Mutating a nanobody against a Paenibacillus HEPN domain protein

The target is a HEPN domain-containing protein from Paenibacillus.

Target sequence: MRYSEATKLLLKKSEGSFQSAKTDIENQIYDRAVSSLYYSAFQAVTAYMLHKEIRSKSHTQVRSFVNNELIRPGLISIELGKMYNKLMDMRSDADYSDTVTFTKDQVERLFEKVREFNLSIRNII

Starting nanobody, numbered sequentially rather than by an antibody scheme: DVQLQASGGGSVQAGGSLRLSCVASQNIDFFFGMGWYRQVPGSQRERVALITDGKTKYAGSVEGRFTISRDNAKNSIYLQMNNLKPEDSAVYYCRASDEHYYWGQGTQVTVSS

Co-folded model of the target and the binder:
């Protein structure tokens, strides 16, 4: 099955966000790392949705898609789905308070889970 | 470019109400979140209300008096401000967020004693 150019660009953007998260972790900017990790996962799912010709990409609709079309049918593990939902909540918390603190251990574990999530998405495109 | 247009400011006596509107140039479903901030001369902008994924949060000073809402069909968010106090006088700004933050032009709210 061939990828559209738009799908390829979104997957590339997802990888870029993932690399930005790595840099943020190295610089100990953990709230930015959480945001970068969220956008990496969001962009990967959006690329999958675009590949399936699903055009709606609001954050709420993407979250629903992950839960109903990826987790429920077993395309992505329940563990990775729980990670996506938690990451979205953490991204929201970062907007609500300048004093939100994430630990290095939290963010490094998320980094590895997002790597697994993004690989799982690429494997089903 | 994302453009946000805030309106609905004005002058009102203490105890009165105002409703602010913010219209986006794009479908607001695509933002991670939106919100209202305010600024008095000589101070930093402060968060008033945020709305994300169906959740809302308010500054403690306005909770119970202000309500943020969203109308996706009109690409708009609103701030219903009830029981206004002189301390609420400020320029009010709307903000949209995704990977970046986008700000609207301010609208002045003046509450007199």
């Amino acid at each position: 099955m061939r990828y559209s150019e738009a799908t390829k660009l979104l997957l590339k953007k997802s990888e870029g966000s993932f690399q930005s998260a790595k840099t943020d972790i190295e610089n100990q900017i953990y709230d930015r790392a959480v945001s970068s990790l969220y956008y990496s996962a969001f962009q990967a799912v959006t690329a999958y949705m675009l590949h399936k010709e699903i055009r709606s990409k609001s954050h709420t609709q993407v979250r629903s898609f992950v839960n109903n079309e990826l987790i429920r049918p077993g395309l992505i593990s329940i563990e990775l789905g729980k990670m996506y939902n938690k990451l979205m909540d953490m991204r929201s918390d970062a907007d609500y308070s300048d004093t939100v603190t994430f630990t290095k251990d939290q963010v490094e574990r998320l980094f590895e889970k997002v790597r697994e999530f993004n690989l799982s998405i690429r494997n089903i495109i | 470019d994302v453009q946000l247009q805030a309106s609905g400011g004005g002058s009102v006596q203490a105890g009165g109400s105002l409703r602010l509107s913010c219209v986006a140039s794009q479908n607001i479903d695509f933002f991670f979140g939106m919100g209202w901030y305010r600024q008095v001369p000589g101070s930093q902008r402060e968060r008033v209300a945020l709305i994300t994924d169906g959740k809302t949060k308010y500054a403690g000073s306005v909770e119970g008096r202000f309500t943020i809402s969203r109308d996706n069909a009109k690409n708009s968010i609103y701030l219903q401000m009830n029981n206004l106090k002189p301390e609420d006088s400020a320029v009010y700004y709307c903000r949209a967020s995704d990977e970046h933050y986008y700000w609207g032009q301010g609208t002045q709210v003046t509450v007199s004693s």

All structures and outcomes here were computed rather than measured, so they are plausible but unconfirmed predictions.

The first variant put methionine in place of the nanobody's Phe32 (CDR1), which packed against target Tyr38, His59, Met88, Arg91 and Ser92, and arginine in place of Lys55 (CDR2), which formed a salt bridge with target Asp89. Predicted binding was essentially unchanged, so the starting design remained the current lead. Methionine kept those contacts except Met88, while arginine reached target Asp93 and Tyr96. Preserving a hydrophobic side chain and a positive charge probably softened the change.

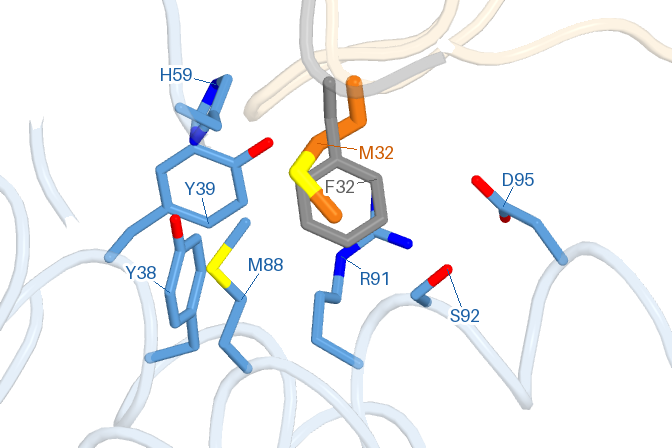
Methionine in place of Phe32 near target Tyr38, His59 and Arg91, with the old side chain gray, the new one orange and target residues blue. Each close-up shows one of several predicted models, with close polar atoms joined by dashes; a bond that most other predictions lack is treated as absent in the text.

In CDR3, glutamate went in place of Asp98, whose backbone hydrogen-bonded to target Tyr39 and Arg91, and tyrosine in place of Glu99, which engaged target Lys13, Tyr39 and Gln43. This variant was a far poorer predicted binder, with no reliable docked structure. Tyrosine cannot form the salt bridge to Lys13, which may have contributed.

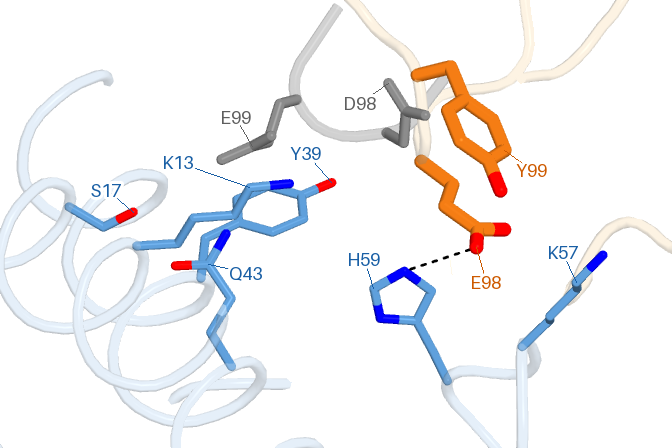
Glutamate at 98 and tyrosine at 99, with target Lys13, Tyr39 and Gln43.

Next came glutamine in place of the nanobody's Lys57 (CDR2), which lay against target Tyr96, and leucine in place of Glu99, the partner of target Lys13 and Gln43. Predicted binding was much weaker, and the binder's position became uncertain. Leucine offers neither charge nor side-chain hydrogen bonds to those polar residues, though either mutation could be responsible.

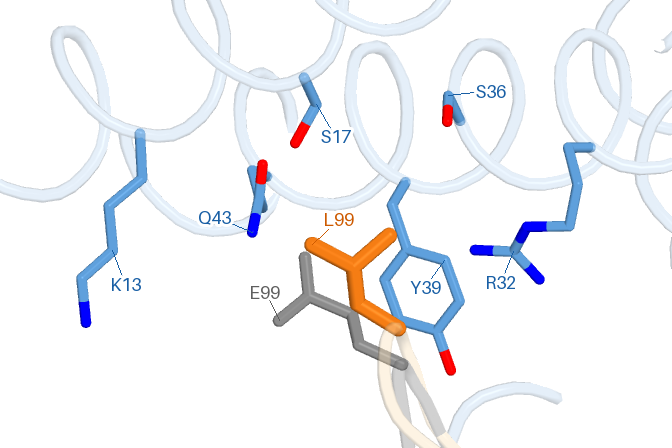
Leucine in place of Glu99, with target Lys13, Tyr39 and Gln43.

Lysine in place of Phe31 (CDR1), which grazed target His59, was paired with serine in place of Leu50 (CDR2), which rested on target Asp95 and Tyr96. The pair was computed to be strongly unfavorable, and no clear binding mode emerged. Serine is probably too small and polar to cover the tyrosine ring as leucine did.

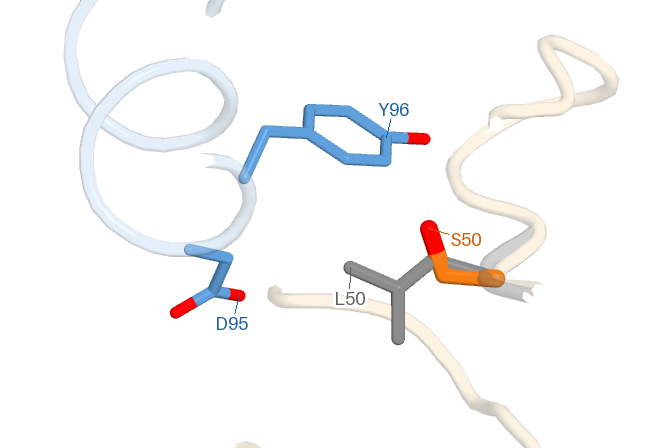
Serine in place of Leu50, superimposed on the earlier pose, with target Asp95 and Tyr96.

Another variant had histidine in place of Phe31, at the edge of target His59, and aspartate in place of Glu99, which reached target Lys13 and Gln43. It scored far below the current lead and could not be placed with confidence. Aspartate keeps the charge but is a carbon shorter, so reach may matter, unless losing Phe31 was the main cost.

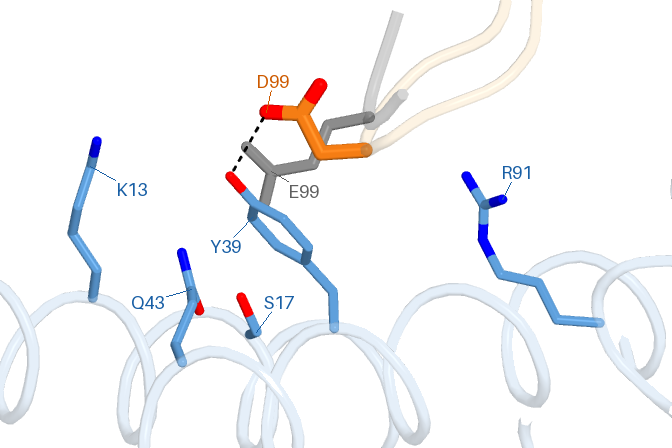
Aspartate in place of Glu99, with target Lys13, Tyr39 and Gln43.

Asparagine was then put in place of Leu50, which packed against target Asp95 and Tyr96, and aspartate in place of the nanobody's Ser97 (CDR3), which brushed target Arg91 and Asp95. Predicted binding was far weaker, leaving the complex ill defined. Asparagine removes a nonpolar surface, and the new aspartate may be repelled by Asp95.

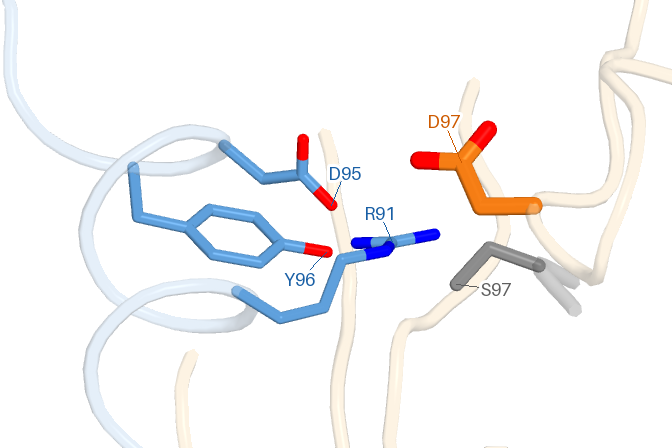
Aspartate in place of Ser97, with target Arg91, Asp95 and Tyr96.

Leucine went in place of both Phe30 (CDR1), which lay on target Lys57 and Ser58, and Phe32, which sat among target Tyr38, His59, Met88, Arg91 and Ser92. The result was a poorer predicted binder without a dependable pose. Leucine is hydrophobic too, but its short, branched shape may fill these sites less well.

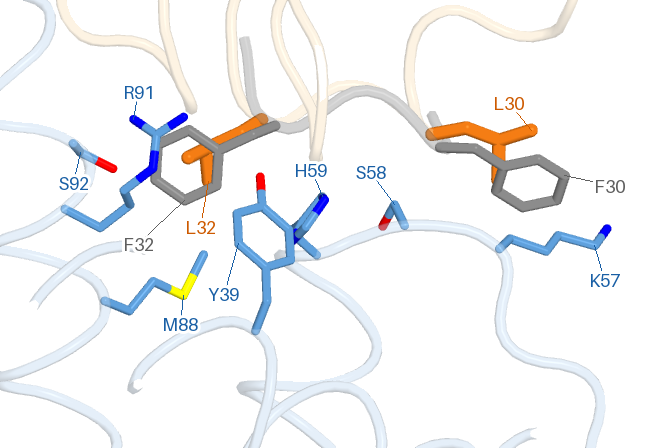
Leucines at 30 and 32, with target Lys57, Ser58, His59 and Arg91.

The next variant carried tyrosine in place of Phe31, barely in contact with target His59, and methionine in place of Leu50, which covered target Asp95 and Tyr96. It scored below the current lead. Tyrosine packed against target His59, Thr60 and Met88 and hydrogen-bonded to Arg63. However, methionine retained only Tyr96, and the nanobody's Phe30, Phe32 and Thr52 each lost a contact, which may have outweighed the gains.

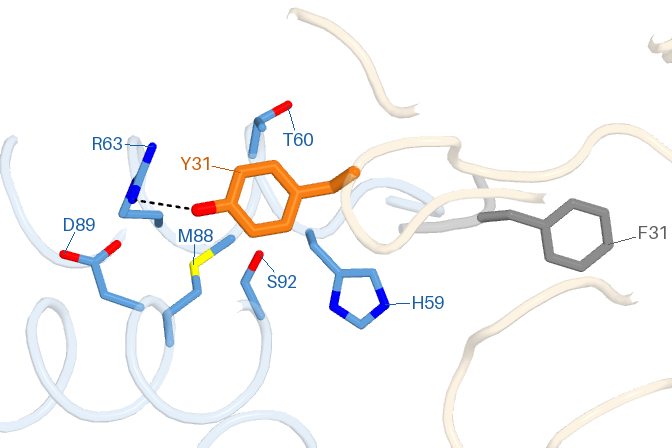
Tyrosine in place of Phe31 near target His59, Thr60 and Arg63, with the old binder superimposed on the new pose.

Tyrosine in place of Phe32, whose ring met target Tyr38, His59 and Met88, was combined with threonine in place of Asp53 (CDR2), which engaged target Thr60, Arg63 and Met88. This was computed to be highly unfavorable, and the docking was unresolved. The added ring hydroxyl may fit poorly, and threonine gives up the salt bridge to Arg63.

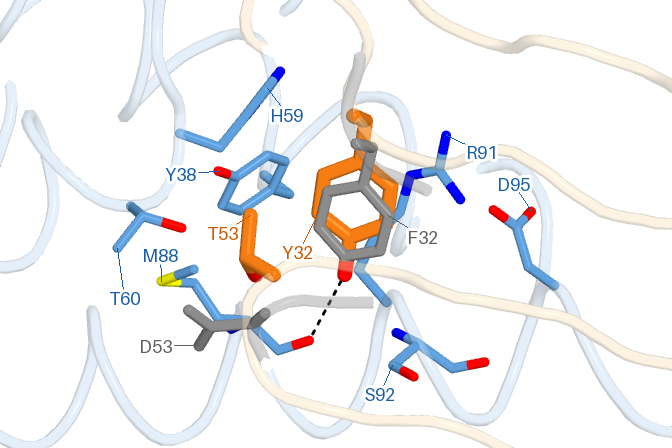
Tyrosine at 32 and threonine at 53, with target Tyr38, His59, Thr60 and Met88.

Tyrosine in place of Phe32, in that same target pocket, was also tried with isoleucine in place of the nanobody's Ser97, lightly touching target Arg91 and Asp95. Predicted binding was much weaker, with no trustworthy arrangement of the chains. A bulky nonpolar residue probably suits those charged neighbors badly, although the tyrosine could equally be the cause.

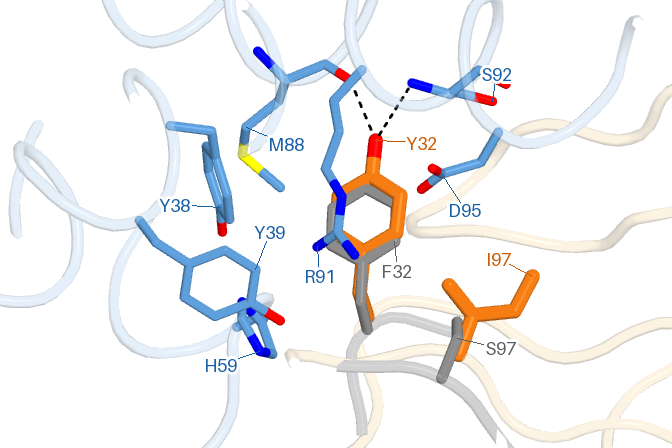
Tyrosine at 32 and isoleucine at 97, with target Tyr38, Arg91 and Asp95.

Glutamine in place of Asp29 (CDR1), which skimmed target Ser58 and His59, then accompanied tyrosine in place of the closely packed Phe32. This variant scored far below the current lead and found no convincing pose. Tyr32 had now fared badly with three different partners, suggesting, without proving, that the pocket does not readily accept its hydroxyl.

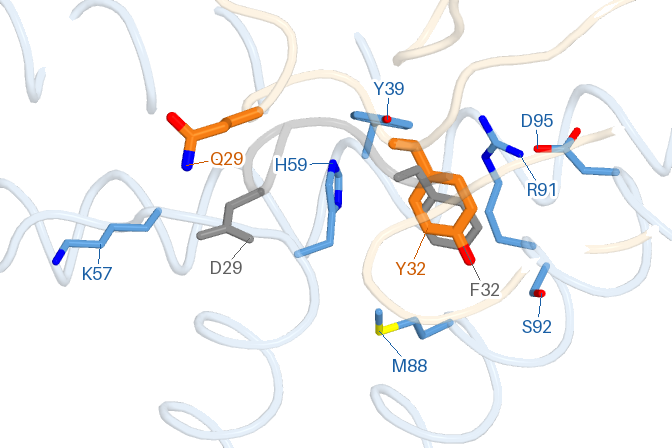
Glutamine at 29 and tyrosine at 32, with target Lys57, His59 and Met88.

Tryptophan went in place of Phe32, nestled by target Tyr38, His59 and Met88, and serine in place of Lys55, the partner of target Asp89. Predicted binding was weaker. Tryptophan kept the packing and added hydrogen bonds to target Tyr39 and Asp95, while serine bonded to Tyr96. But the Asp89 salt bridge vanished, and CDR3 lost bonds to target Tyr39 and Gln43, perhaps because the larger ring disturbed the fit.

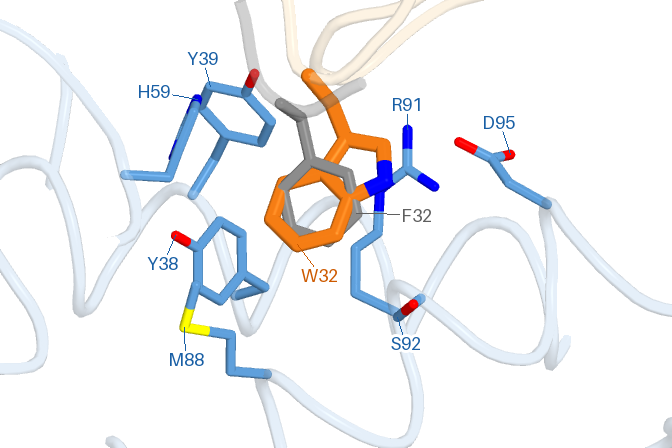
Tryptophan in place of Phe32, with target Tyr38, Tyr39, His59 and Asp95.

The following variant had tryptophan in place of Phe30, which lay along target Lys57 and Ser58, and glutamine in place of Asp53, which contacted target Thr60, Arg63 and Met88. It was a better predicted binder and became the current lead. Tryptophan packed against Lys57, and glutamine kept Thr60 and Met88 but lost the Arg63 salt bridge. These contacts do not explain the gain, though the bridge was evidently dispensable.

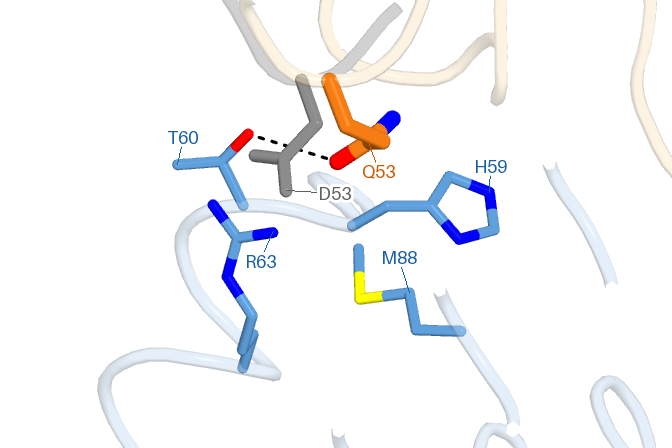
Glutamine in place of Asp53, with target Thr60, Arg63 and Met88.

On this background, alanine was put in place of Gly33 (CDR1) and arginine in place of Lys55, neither of which had a consistent target contact there. The combination was computed to be strongly unfavorable. Alanine grazed target Asp95 and arginine engaged Ser92 and Tyr96, while the nanobody's Gln53 and Asp98 lost contacts with target Met88 and Tyr39, respectively. Such modest shifts hardly account for so large a drop.

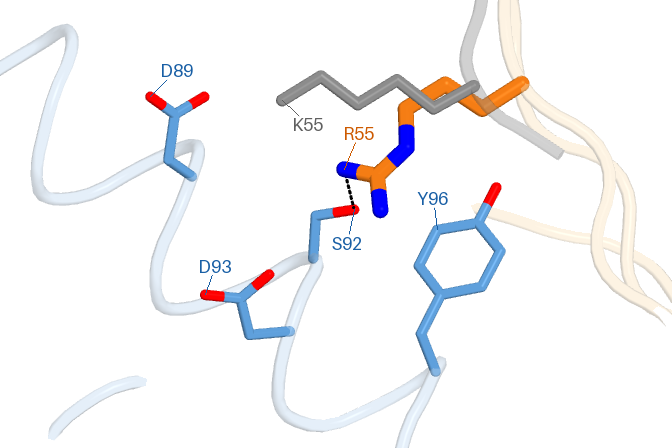
Arginine in place of Lys55, with target Asp89, Ser92, Asp93 and Tyr96.

Alanine in place of the noncontacting Gly33 was next paired with glycine in place of Thr52 (CDR2), which hydrogen-bonded to target Ser92. Predicted binding was stronger, and both mutations joined the current lead. Alanine packed against target Tyr96, and the glycine backbone hydrogen-bonded to it. Trp30 gained target Phe42, Ser56 and Ser58, although CDR3 lost hydrogen bonds to Tyr39. Removing the threonine side chain may have let Tyr96 settle against the new methyl group.

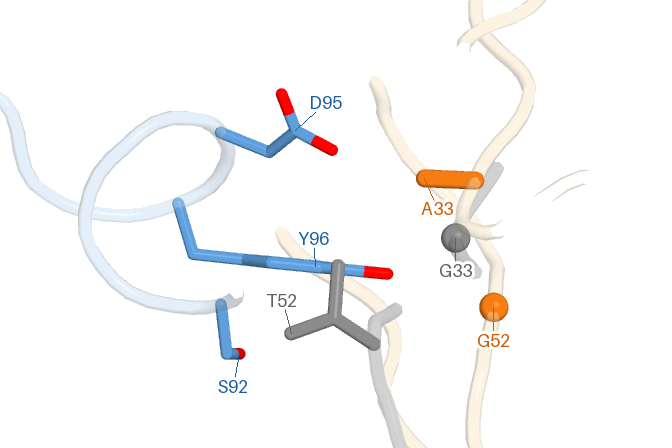
Alanine at 33 and glycine at 52, with target Ser92, Asp95 and Tyr96.

Valine then went in place of Ala33 and arginine in place of Gly52, both of which touched target Tyr96. The variant scored far below the current lead, and its placement was unreliable. Both side chains are larger and probably crowded the space that Tyr96 occupied.

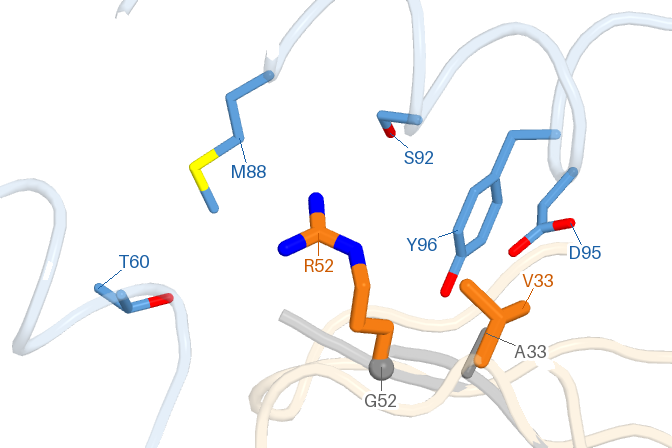
Valine at 33 and arginine at 52, superimposed on the earlier pose, with target Ser92, Asp95 and Tyr96.

Tyrosine in place of Asp29, which brushed target Lys57 and Ser58, came with serine in place of Gln53, which engaged target His59, Thr60 and Met88. This was computed to be favorable, giving a new current lead. Tyrosine covered target Ser56, Lys57 and Ser58, and its backbone bonded to His59, while serine kept only faint contacts. Trp30 left that loop for target Leu10, Phe42 and Thr46, so the gain may reflect two aromatic rings each finding its own surface.

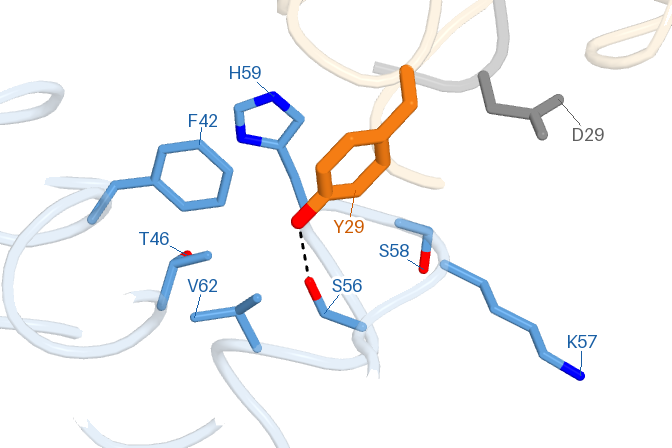
Tyrosine in place of Asp29, with target Ser56, Lys57, Ser58 and His59.

Asparagine was put in place of both Tyr29, which spanned target Ser56 to His59, and Ser53, which lightly touched target His59, Thr60 and Met88. The outcome was a much poorer predicted binder with no settled pose. Losing the ring's broad packing is a plausible cause, though the mutation at 53 may have contributed.

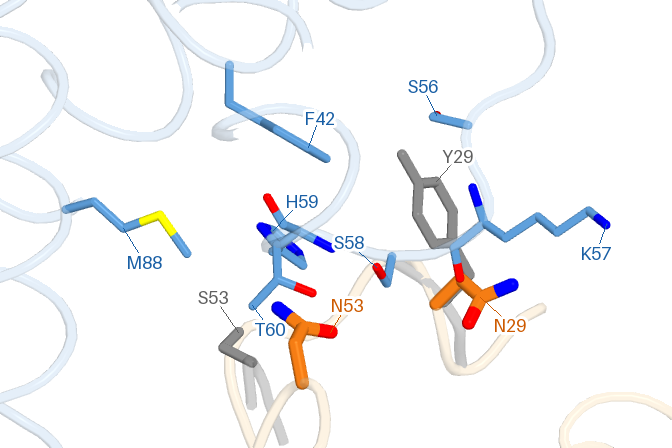
Asparagines at 29 and 53, superimposed on the earlier pose, with target Lys57, Ser58, His59 and Thr60.

Valine went in place of Lys55, by then engaging target Ser92 and Tyr96, and tyrosine in place of the nanobody's Ser97, now hydrogen-bonded to target Arg91 and Asp95. Predicted binding was far weaker, and no credible complex formed in the model. Valine lacks lysine's reach and amino group, while tyrosine is probably too large for the serine's site.

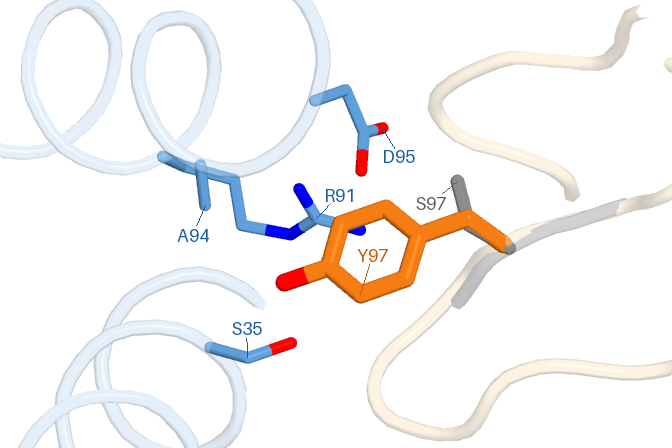
Tyrosine in place of Ser97, superimposed on the earlier pose, with target Ser35, Arg91 and Asp95.

The best design overall carried Tyr29, Trp30, Ala33, Gly52 and Ser53. It was a far better predicted binder than the starting nanobody, with a confidently modelled interface.

Final sequence: DVQLQASGGGSVQAGGSLRLSCVASQNIYWFFAMGWYRQVPGSQRERVALIGSGKTKYAGSVEGRFTISRDNAKNSIYLQMNNLKPEDSAVYYCRASDEHYYWGQGTQVTVSS

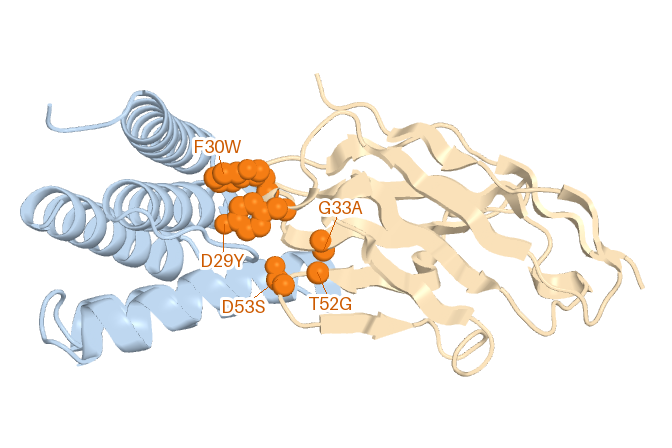
The final complex, with the target pale blue, the nanobody pale orange and side chains that differ from the start as orange spheres.

Because mutations came in pairs, the lessons for single positions are inferences. The predictions favor an aromatic CDR1, with tyrosine at 29 on the target's Ser56 to Ser58 loop, tryptophan at 30 against target Leu10, Phe42 and Thr46, and phenylalanine retained at 31. Position 32 suits phenylalanine among target Tyr38, His59, Met88, Arg91 and Ser92. Methionine appeared tolerable there, whereas variants with leucine, tyrosine or tryptophan lost ground.

Around target Tyr96, the predictions favor small residues at nanobody positions 33 and 52, leucine at 50 and the long lysines at 55 and 57, while position 53 needs little contact. The nanobody's Arg47, Arg95, Ser97 and Tyr101 supply polar partners for target Asp95. Its Asp98 and Glu99 are best retained against target Tyr39, where they also hydrogen-bond to target Ser35, Arg91 and Ser17. The changes to avoid are added bulk at 33, 52 or 97, small polar residues at 50, and replacement of Glu99, even by aspartate.